# An antibody Fv against Legionella UPF0125 protein NCTC13315_00309

## The starting interface

The target was the Legionella UPF0125 protein NCTC13315_00309, possibly a single domain of it.

Target sequence: MVNVEIVYVASDQTLTHLHCTLPNGATVNDALLQSGLYSRCPETQGLPVGIFSKRVEGTTTLKSGDRIEIYRPLSNDPKEKRRARAKKDS

Starting Fv: VH: EVQLVESGGGLVQPGGSLRLSCAASGFDIDDYRIHWVRQAPGKGLEWVASILPDFGNTYYADSVKGRFTISADTSKNTAYLQMNSLRAEDTAVYYCAREGRGRGKSDSLDYWGQGTLVTVSS VL: DIQMTQSPSSLSASVGDRVTITCRASQSIFSYLAWYQQKPGKAPKLLIYSASSLQSGVPSRFSGSRSGTDFTLTISSLQPEDFATYYCQQGLLFPNKFGTFGQGTKVEIK

The two are predicted to dock like this:
Amino acid sequence: MVNVEIVYVASDQTLTHLHCTLPNGATVNDALLQSGLYSRCPETQGLPVGIFSKRVEGTTTLKSGDRIEIYRPLSNDPKEKRRARAKKDS
Amino acid sequence: EVQLVESGGGLVQPGGSLRLSCAASGFDIDDYRIHWVRQAPGKGLEWVASILPDFGNTYYADSVKGRFTISADTSKNTAYLQMNSLRAEDTAVYYCAREGRGRGKSDSLDYWGQGTLVTVSS
Amino acid sequence: DIQMTQSPSSLSASVGDRVTITCRASQSIFSYLAWYQQKPGKAPKLLIYSASSLQSGVPSRFSGSRSGTDFTLTISSLQPEDFATYYCQQGLLFPNKFGTFGQGTKVEIK
Repeated sequence: MVNVEIVYVASDQTLTHLHCTLPNGATVNDALLQSGLYSRCPETQGLPVGIFSKRVEGTTTLKSGDRIEIYRPLSNDPKEKRRARAKKDS
Repeated sequence: EVQLVESGGGLVQPGGSLRLSCAASGFDIDDYRIHWVRQAPGKGLEWVASILPDFGNTYYADSVKGRFTISADTSKNTAYLQMNSLRAEDTAVYYCAREGRGRGKSDSLDYWGQGTLVTVSS
Repeated sequence: DIQMTQSPSSLSASVGDRVTITCRASQSIFSYLAWYQQKPGKAPKLLIYSASSLQSGVPSRFSGSRSGTDFTLTISSLQPEDFATYYCQQGLLFPNKFGTFGQGTKVEIK
């Protein structure tokens, strides 16, 4: 079993802090689904996710102690949004 | 061998602008959140701004929002703080710092630069 | 906003003394608290992360503890190089909400 956290800070600064226990081999998506985050905070669907400030994909396999971080949308500067997306392919 | 080196500080009149640089070595800034923290003479530490270069997300203290812009150029391994509409209360030493990564180390600033002084005075 | 109340604002102590500095958070921050040391004219240096974990290269005379929203930095036997200002920093809310520093505690030679 792996034990992970999920954290999300809404625009009003409300913290959502969830804990999940999942089978070995579970992914980020498995944790997001099991946690009920999307029901609790519908605005989180489709937002970028990271583990300890590094961008990850929903298919990333979890390790015990990982903290899944949901990032609010990029700033309203379209150039910054495009730059961020271009760097993601590394 | 992790190093952060700030530059670009100096004397500026109120309403002026400065651009600070934070050159990183020994690590890839694309992998870490980078912060600016300032300290007015004789005062405590005040967080100013942060950037997640991998995501592009930027965050600002209310005291600087709308006036300061944090950015990064990952090809130069350098973060920047563009400071516009400067005020006397912005006078401080400005530090850049790296946020740690991994279990327990996130949300703490594990390496700091030497700081660069910004003086806003008539 | 989370307020960090650091006490005392200053203290005088002798080499060899046990020194205790306290930070209180206005609400739960779990163990997301760091301690920093700053000497005059120098950048802050991380001492303790995650409330009680010692940063690499920091002497074992430094320790951190948590009781609810109360956090304590202890120097078990003060050394001459430990005269400095100490800051706590709340780091609960990763990218969207940032770390409030305590006001600092200046540790001076008695």

Residues are numbered sequentially along each chain, not by an antibody scheme. All structures and binding effects here were computed, and would need confirming at the bench.

CDR-H2 lay across target Tyr71, with heavy-chain Leu52 and Phe55 against the ring and Asn57 hydrogen-bonded to the backbone of target Arg72. CDR-H3 reached target Phe52 and Gly65, while heavy-chain Asp107 formed a salt bridge with target Arg67. The light chain covered the target's N-terminal strands, and its Tyr32 hydrogen-bonded to target Glu5 and Arg67. Each candidate was built from, and compared with, the best design so far, the incumbent.

## CDR-H3 and the light-chain loops

In the modeling, heavy-chain G102D appeared to be neutral for binding. Both glycine and aspartate only grazed target Phe52, so the new carboxylate had no evident partner. Small gains and losses elsewhere may have offset each other. The starting design remained the incumbent.

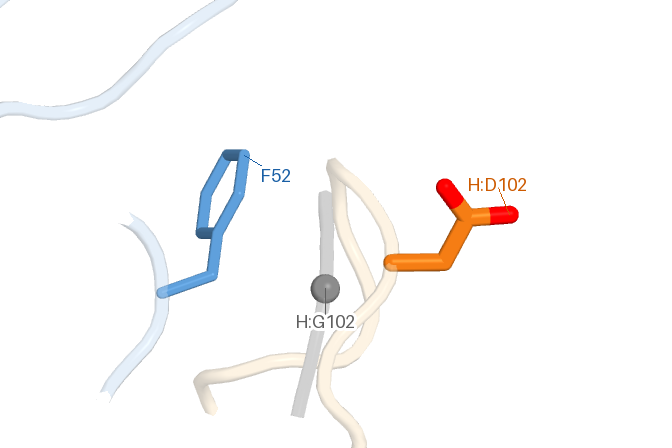
Heavy-chain G102D beside target Phe52, with the old side chain gray, the new one orange and target residues blue. In every panel, a dashed line is a polar contact in that particular model; some don't hold up in repeat predictions, and the text doesn't count them.

For the light-chain Y32K, P95T and F98K candidate, predicted affinity improved greatly. Lys32 in CDR-L1 traded the tyrosine's hydrogen bonds and packing for a salt bridge with target Glu5, although it sat near the like charge of target Arg67. In CDR-L3, Thr95 gave up the proline's contact with target Tyr71, and position 98 made no lasting contact before or after. The pose shifted, pairing heavy-chain Arg33 with target Glu69. No single mutation could be credited, and all three entered the new incumbent.

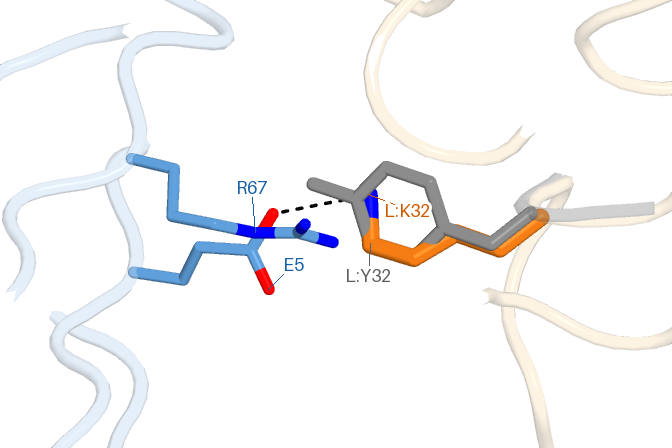
Light-chain Y32K near target Glu5 and Arg67, with the old binder laid onto the new pose.

## CDR-H2 and its neighboring loops

Modeled binding strength for heavy-chain D54S seemed lower than for the incumbent. In this pose Asp54 had formed a salt bridge with target Arg85, whereas serine merely brushed target Leu74. Losing the charge pair was the likely cost, and the aspartate stayed.

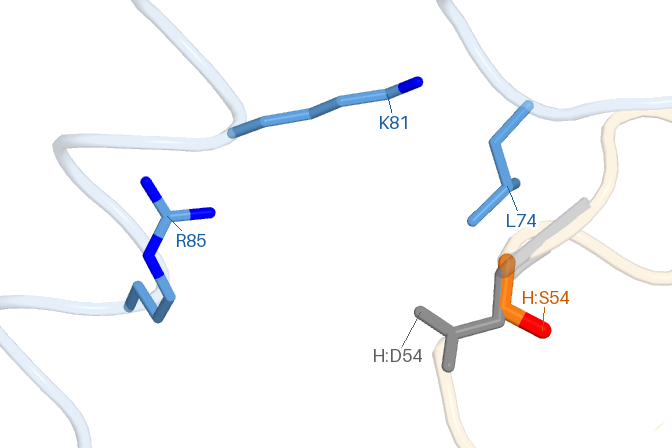
Heavy-chain D54S with target Leu74, Lys81 and Arg85.

With heavy-chain N57M and T58Y plus light-chain T95N, predicted binding trailed far behind the incumbent's. Met57 still lay against target Tyr71 but lost the asparagine's packing and hydrogen bond at target Arg72, plausibly because methionine lacks a side-chain amide. Tyr58 and Asn95 hardly reached the target. Heavy-chain Glu99 gained a salt bridge with target Arg67, but heavy-chain Arg33 came near that same positive charge. The set was dropped.

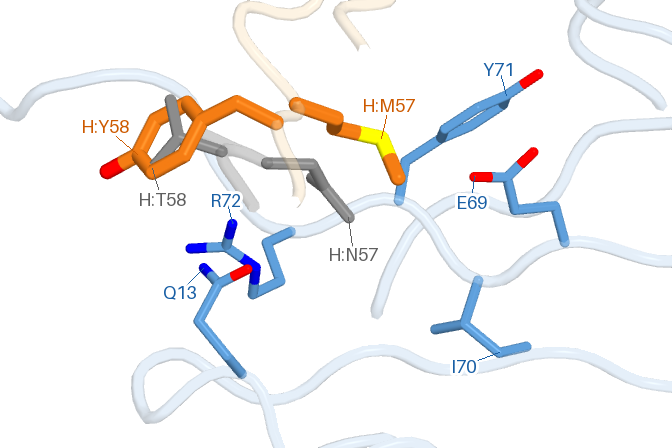
Heavy-chain N57M and T58Y with target Gln13 and the stretch from Glu69 to Arg72.

The prediction for heavy-chain N57H, R101M and R103W was severely impaired binding. No reliable pose emerged, so only the former contacts could be read. Besides replacing Asn57, the candidate removed two CDR-H3 arginines: Arg101 had hydrogen-bonded to the backbone of target Phe52, and Arg103 had bonded to the backbone of target Ser64 and paired with target Asp66. Neither methionine nor tryptophan could supply that salt bridge, which may have contributed. None was retained.

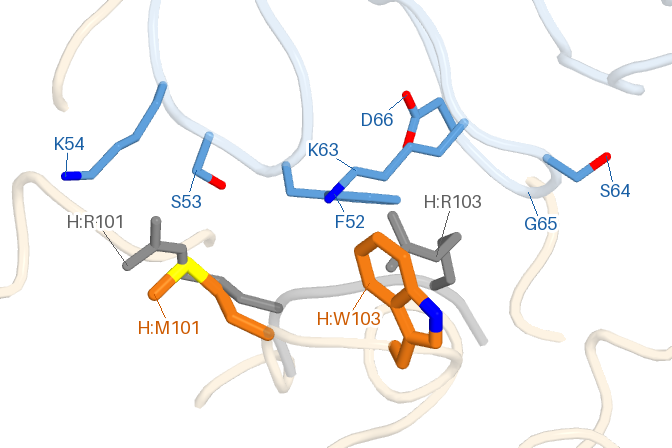
Heavy-chain R103W and R101M near target Phe52, Lys54 and Asp66, with the variant laid onto the earlier design's pose.

Following heavy-chain L52E and S106R with light-chain F30I, computed affinity decreased sharply, again without a trustworthy pose. Leu52 had rested on target Ser53 and Tyr71, Ser106 on target Phe52, and Phe30 on target His19. Putting charges at two packed sites could have been costly, as could removing the aromatic ring. The incumbent stood.

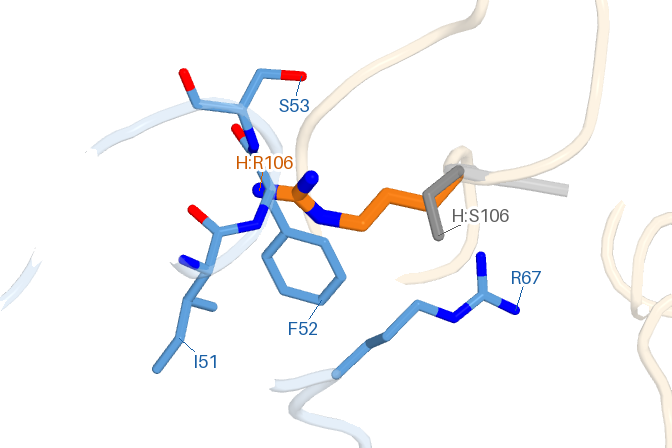
Heavy-chain S106R near target Phe52, Ser53 and Arg67, with the variant laid onto the earlier design's pose.

According to the calculation, heavy-chain T58I appeared to boost binding. Threonine had skimmed target Gln13, and the similarly branched but nonpolar isoleucine only skimmed target Gln13 and Arg72. These contacts did not explain the gain. Ile58 was carried into the new incumbent.

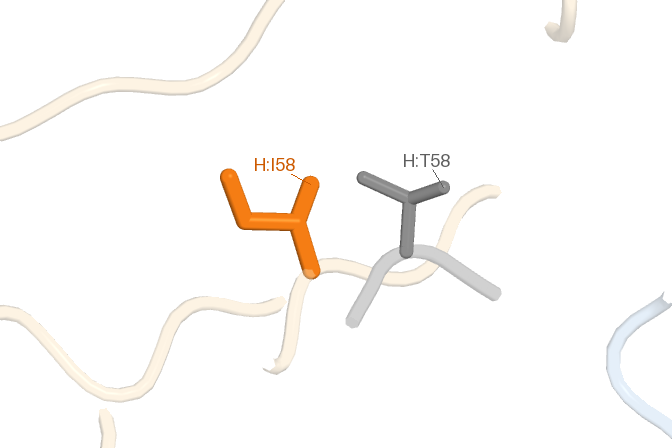
Heavy-chain T58I, with no target residue close enough to be drawn.

## Around target Pro73 and Leu74

For heavy-chain D30Y and G56D with light-chain K32Y, predicted affinity improved. Gly56 had hydrogen-bonded to target Arg72 through its backbone. In a shifted pose, Asp56 instead made a backbone-to-backbone bond with target Leu74 and packed against target Pro73 and Leu74. The restored light-chain Tyr32 hydrogen-bonded to both target Glu5 and Arg67, which may suit that mixed-charge pair better than lysine does. Heavy-chain Tyr30 had no persistent contact.

Heavy-chain Asp54 now paired with target Arg55, while the salt bridges from heavy-chain Asp31 and Arg33 disappeared. The individual contributions could not be separated, and all three mutations joined the incumbent.

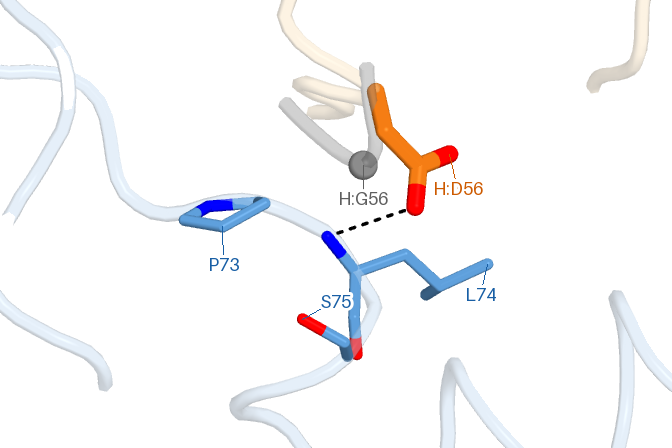
Heavy-chain G56D beside target Pro73, Leu74 and Ser75, with the old binder laid onto the new pose.

Computed binding strength for heavy-chain D56N, R101F and G102S seemed far lower than for the incumbent. Asn56 kept the backbone bond to target Leu74 but no longer packed there or on target Pro73. Phe101 gained contact with target Ser53 and Lys54, and Ser102 did not engage. Heavy-chain Phe55 also slipped off target Gly50, so looser CDR-H2 packing may have outweighed the new contact. The candidate was set aside.

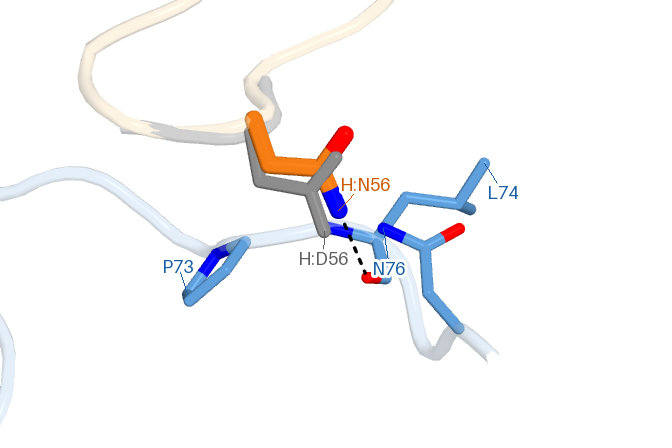
Heavy-chain D56N near target Pro73, Leu74 and Asn76, with the old binder laid onto the new pose.

Predicted binding with heavy-chain L52Q and D56N plus light-chain L93V fell well short of the incumbent's, and no dependable pose was found. A polar amide replaced the leucine against target Tyr71, Asp56 lost its charge, and valine shortened a side chain that had covered target Val7 and Val9. Any of these could have mattered, and none was kept.

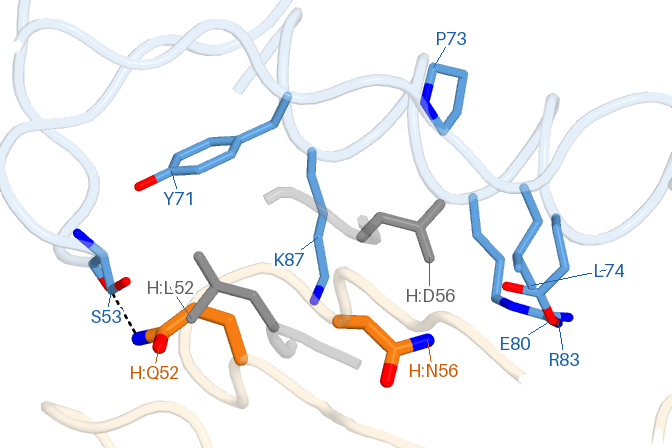
Heavy-chain D56N and L52Q with nearby target residues, including Ser53, Tyr71, Pro73 and Leu74.

## CDR-L3 at target Val9

The model indicated essentially unaltered binding for light-chain T95S. Serine packed on target Val9 as threonine had, suggesting that the methyl group was dispensable. Heavy-chain Arg101 gained a backbone hydrogen bond to target Phe52, while bonds from heavy-chain Arg103 to target Gly65 and light-chain Tyr32 to target Arg67 were lost. The incumbent kept Thr95.

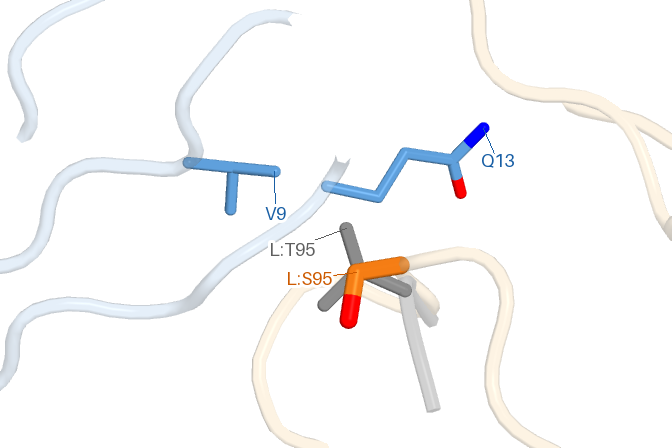
Light-chain T95S beside target Val9 and Gln13.

## Around target Tyr71 and the light-chain contacts

After heavy-chain F55L, predicted affinity decreased steeply relative to the incumbent. The phenylalanine had spanned target Pro48, Val49, Gly50, Arg55 and Tyr71, whereas leucine reached only the last two. Neighboring heavy-chain Asp54 lost its salt bridge, and Asp56 lost contact with target Pro73. Hydrophobicity alone seemed insufficient, and the broad, flat ring probably helped seat the whole loop. Phe55 stayed.

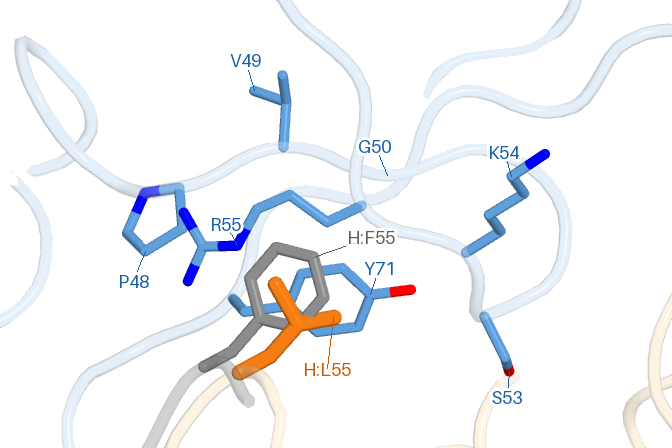
Heavy-chain F55L among target residues including Pro48, Val49, Gly50, Arg55 and Tyr71.

In the modeling, heavy-chain F55S and G102E with light-chain Y32S appeared to compromise binding badly. The complex could not be placed with confidence. Small serines replaced both the ring against target Tyr71 and the one bridging target Glu5 and Arg67, while Gly102 had been peripheral. The result fitted that of F55L, though the other mutations may have added to it. The incumbent was unchanged.

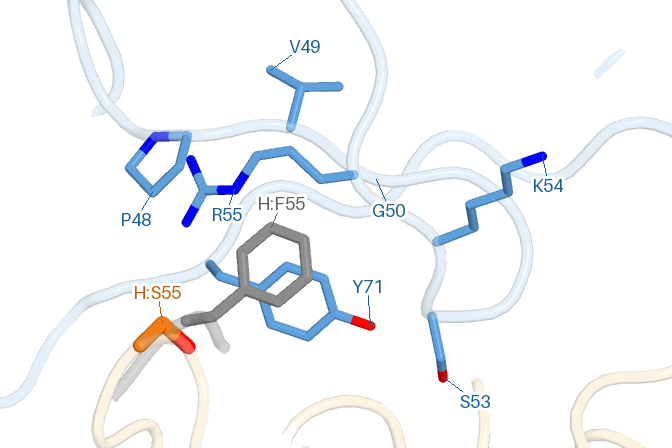
Heavy-chain F55S near target Pro48, Gly50, Arg55 and Tyr71, with the variant laid onto the earlier design's pose.

For heavy-chain L52I and S106Q with light-chain F30Y, computed affinity declined markedly. Ile52 held target Tyr71 but lost target Ser53, and heavy-chain Phe55 lost target Gly50, hinting that side-chain shape mattered here. Gln106 gained packing on target Phe52, and light-chain Tyr30 met target His17 and His19 as phenylalanine had. These modest changes only partly explained so large a drop, and the set was discarded.

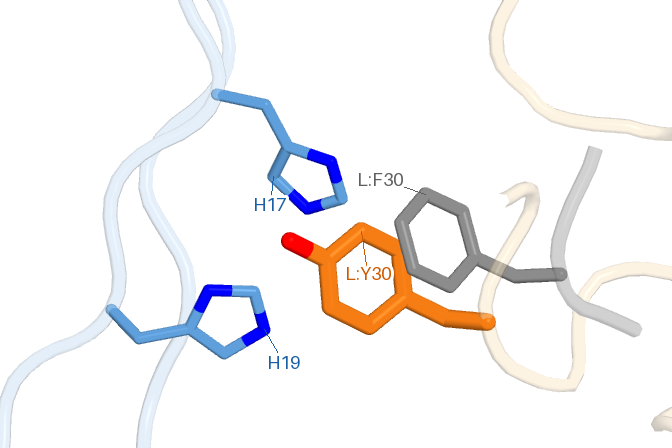
Light-chain F30Y against target His17 and His19.

Predicted binding strength for heavy-chain N57E with light-chain T95P and K97T seemed much lower than for the incumbent. Glu57 preserved the contacts with target Tyr71 and the Arg72 backbone, so these alone did not suffice. Pro95 only grazed target Val9, and position 97 stayed marginal. Heavy-chain Phe55, Asp56 and Tyr59 lost packing on target Gly50, Pro73 and Val9, respectively, suggesting a poorer overall fit. The incumbent was retained.

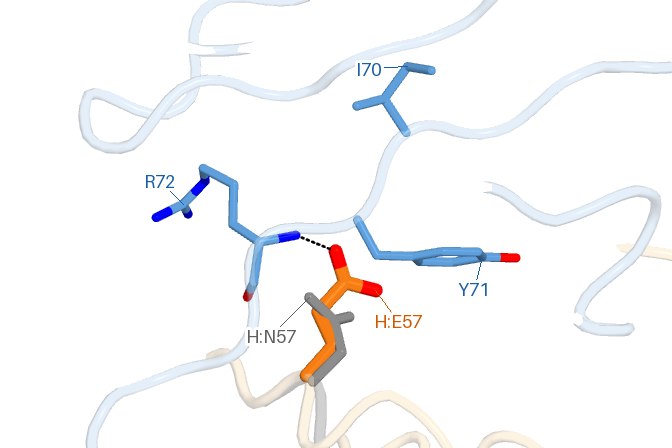
Heavy-chain N57E beside target Ile70, Tyr71 and Arg72, with the old binder laid onto the new pose.

## The assembled interface

The best design was the eighth candidate, which had a confidently modeled interface and was predicted to bind far better than the start. It carried heavy-chain D30Y, G56D and T58I and light-chain P95T and F98K, with light-chain Tyr32 restored. In its pose, heavy-chain Ile58 packed on target Leu74.

Final Fv: VH: EVQLVESGGGLVQPGGSLRLSCAASGFDIYDYRIHWVRQAPGKGLEWVASILPDFDNIYYADSVKGRFTISADTSKNTAYLQMNSLRAEDTAVYYCAREGRGRGKSDSLDYWGQGTLVTVSS VL: DIQMTQSPSSLSASVGDRVTITCRASQSIFSYLAWYQQKPGKAPKLLIYSASSLQSGVPSRFSGSRSGTDFTLTISSLQPEDFATYYCQQGLLFTNKKGTFGQGTKVEIK

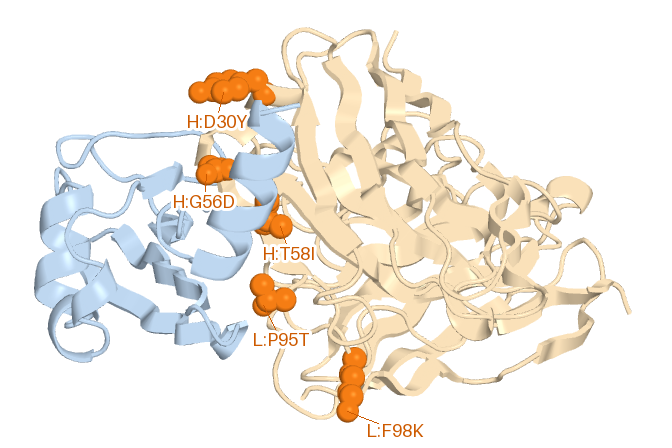
The final complex, with the target pale blue, the binder pale orange and side chains that differ from the start as orange spheres.

The predictions favored a CDR-H2 fitted closely around target Tyr71. Single mutations supported an aromatic ring at heavy-chain 55, an acid at 54 within reach of a target arginine, and isoleucine over threonine at 58. Less directly, combined mutations favored heavy-chain Leu52 against target Ser53 and Tyr71, Asp56 along Pro73 and Leu74, and Asn57 at the Arg72 backbone.

Elsewhere, the favored design matched target Asp66 with heavy-chain Arg103, and target Arg67 with heavy-chain Asp107. Light-chain Tyr32 bridged target Glu5 and Arg67, Phe30 covered the two histidines, and Leu92 and Leu93 covered the nonpolar strand surface, with threonine or serine at light-chain 95 beside target Val9.

The predictions argued most clearly against shrinking heavy-chain Phe55 or removing the charge of Asp54. Every candidate that replaced heavy-chain Leu52, Asp56 or Asn57 was also predicted to bind much worse, though always in company with other mutations.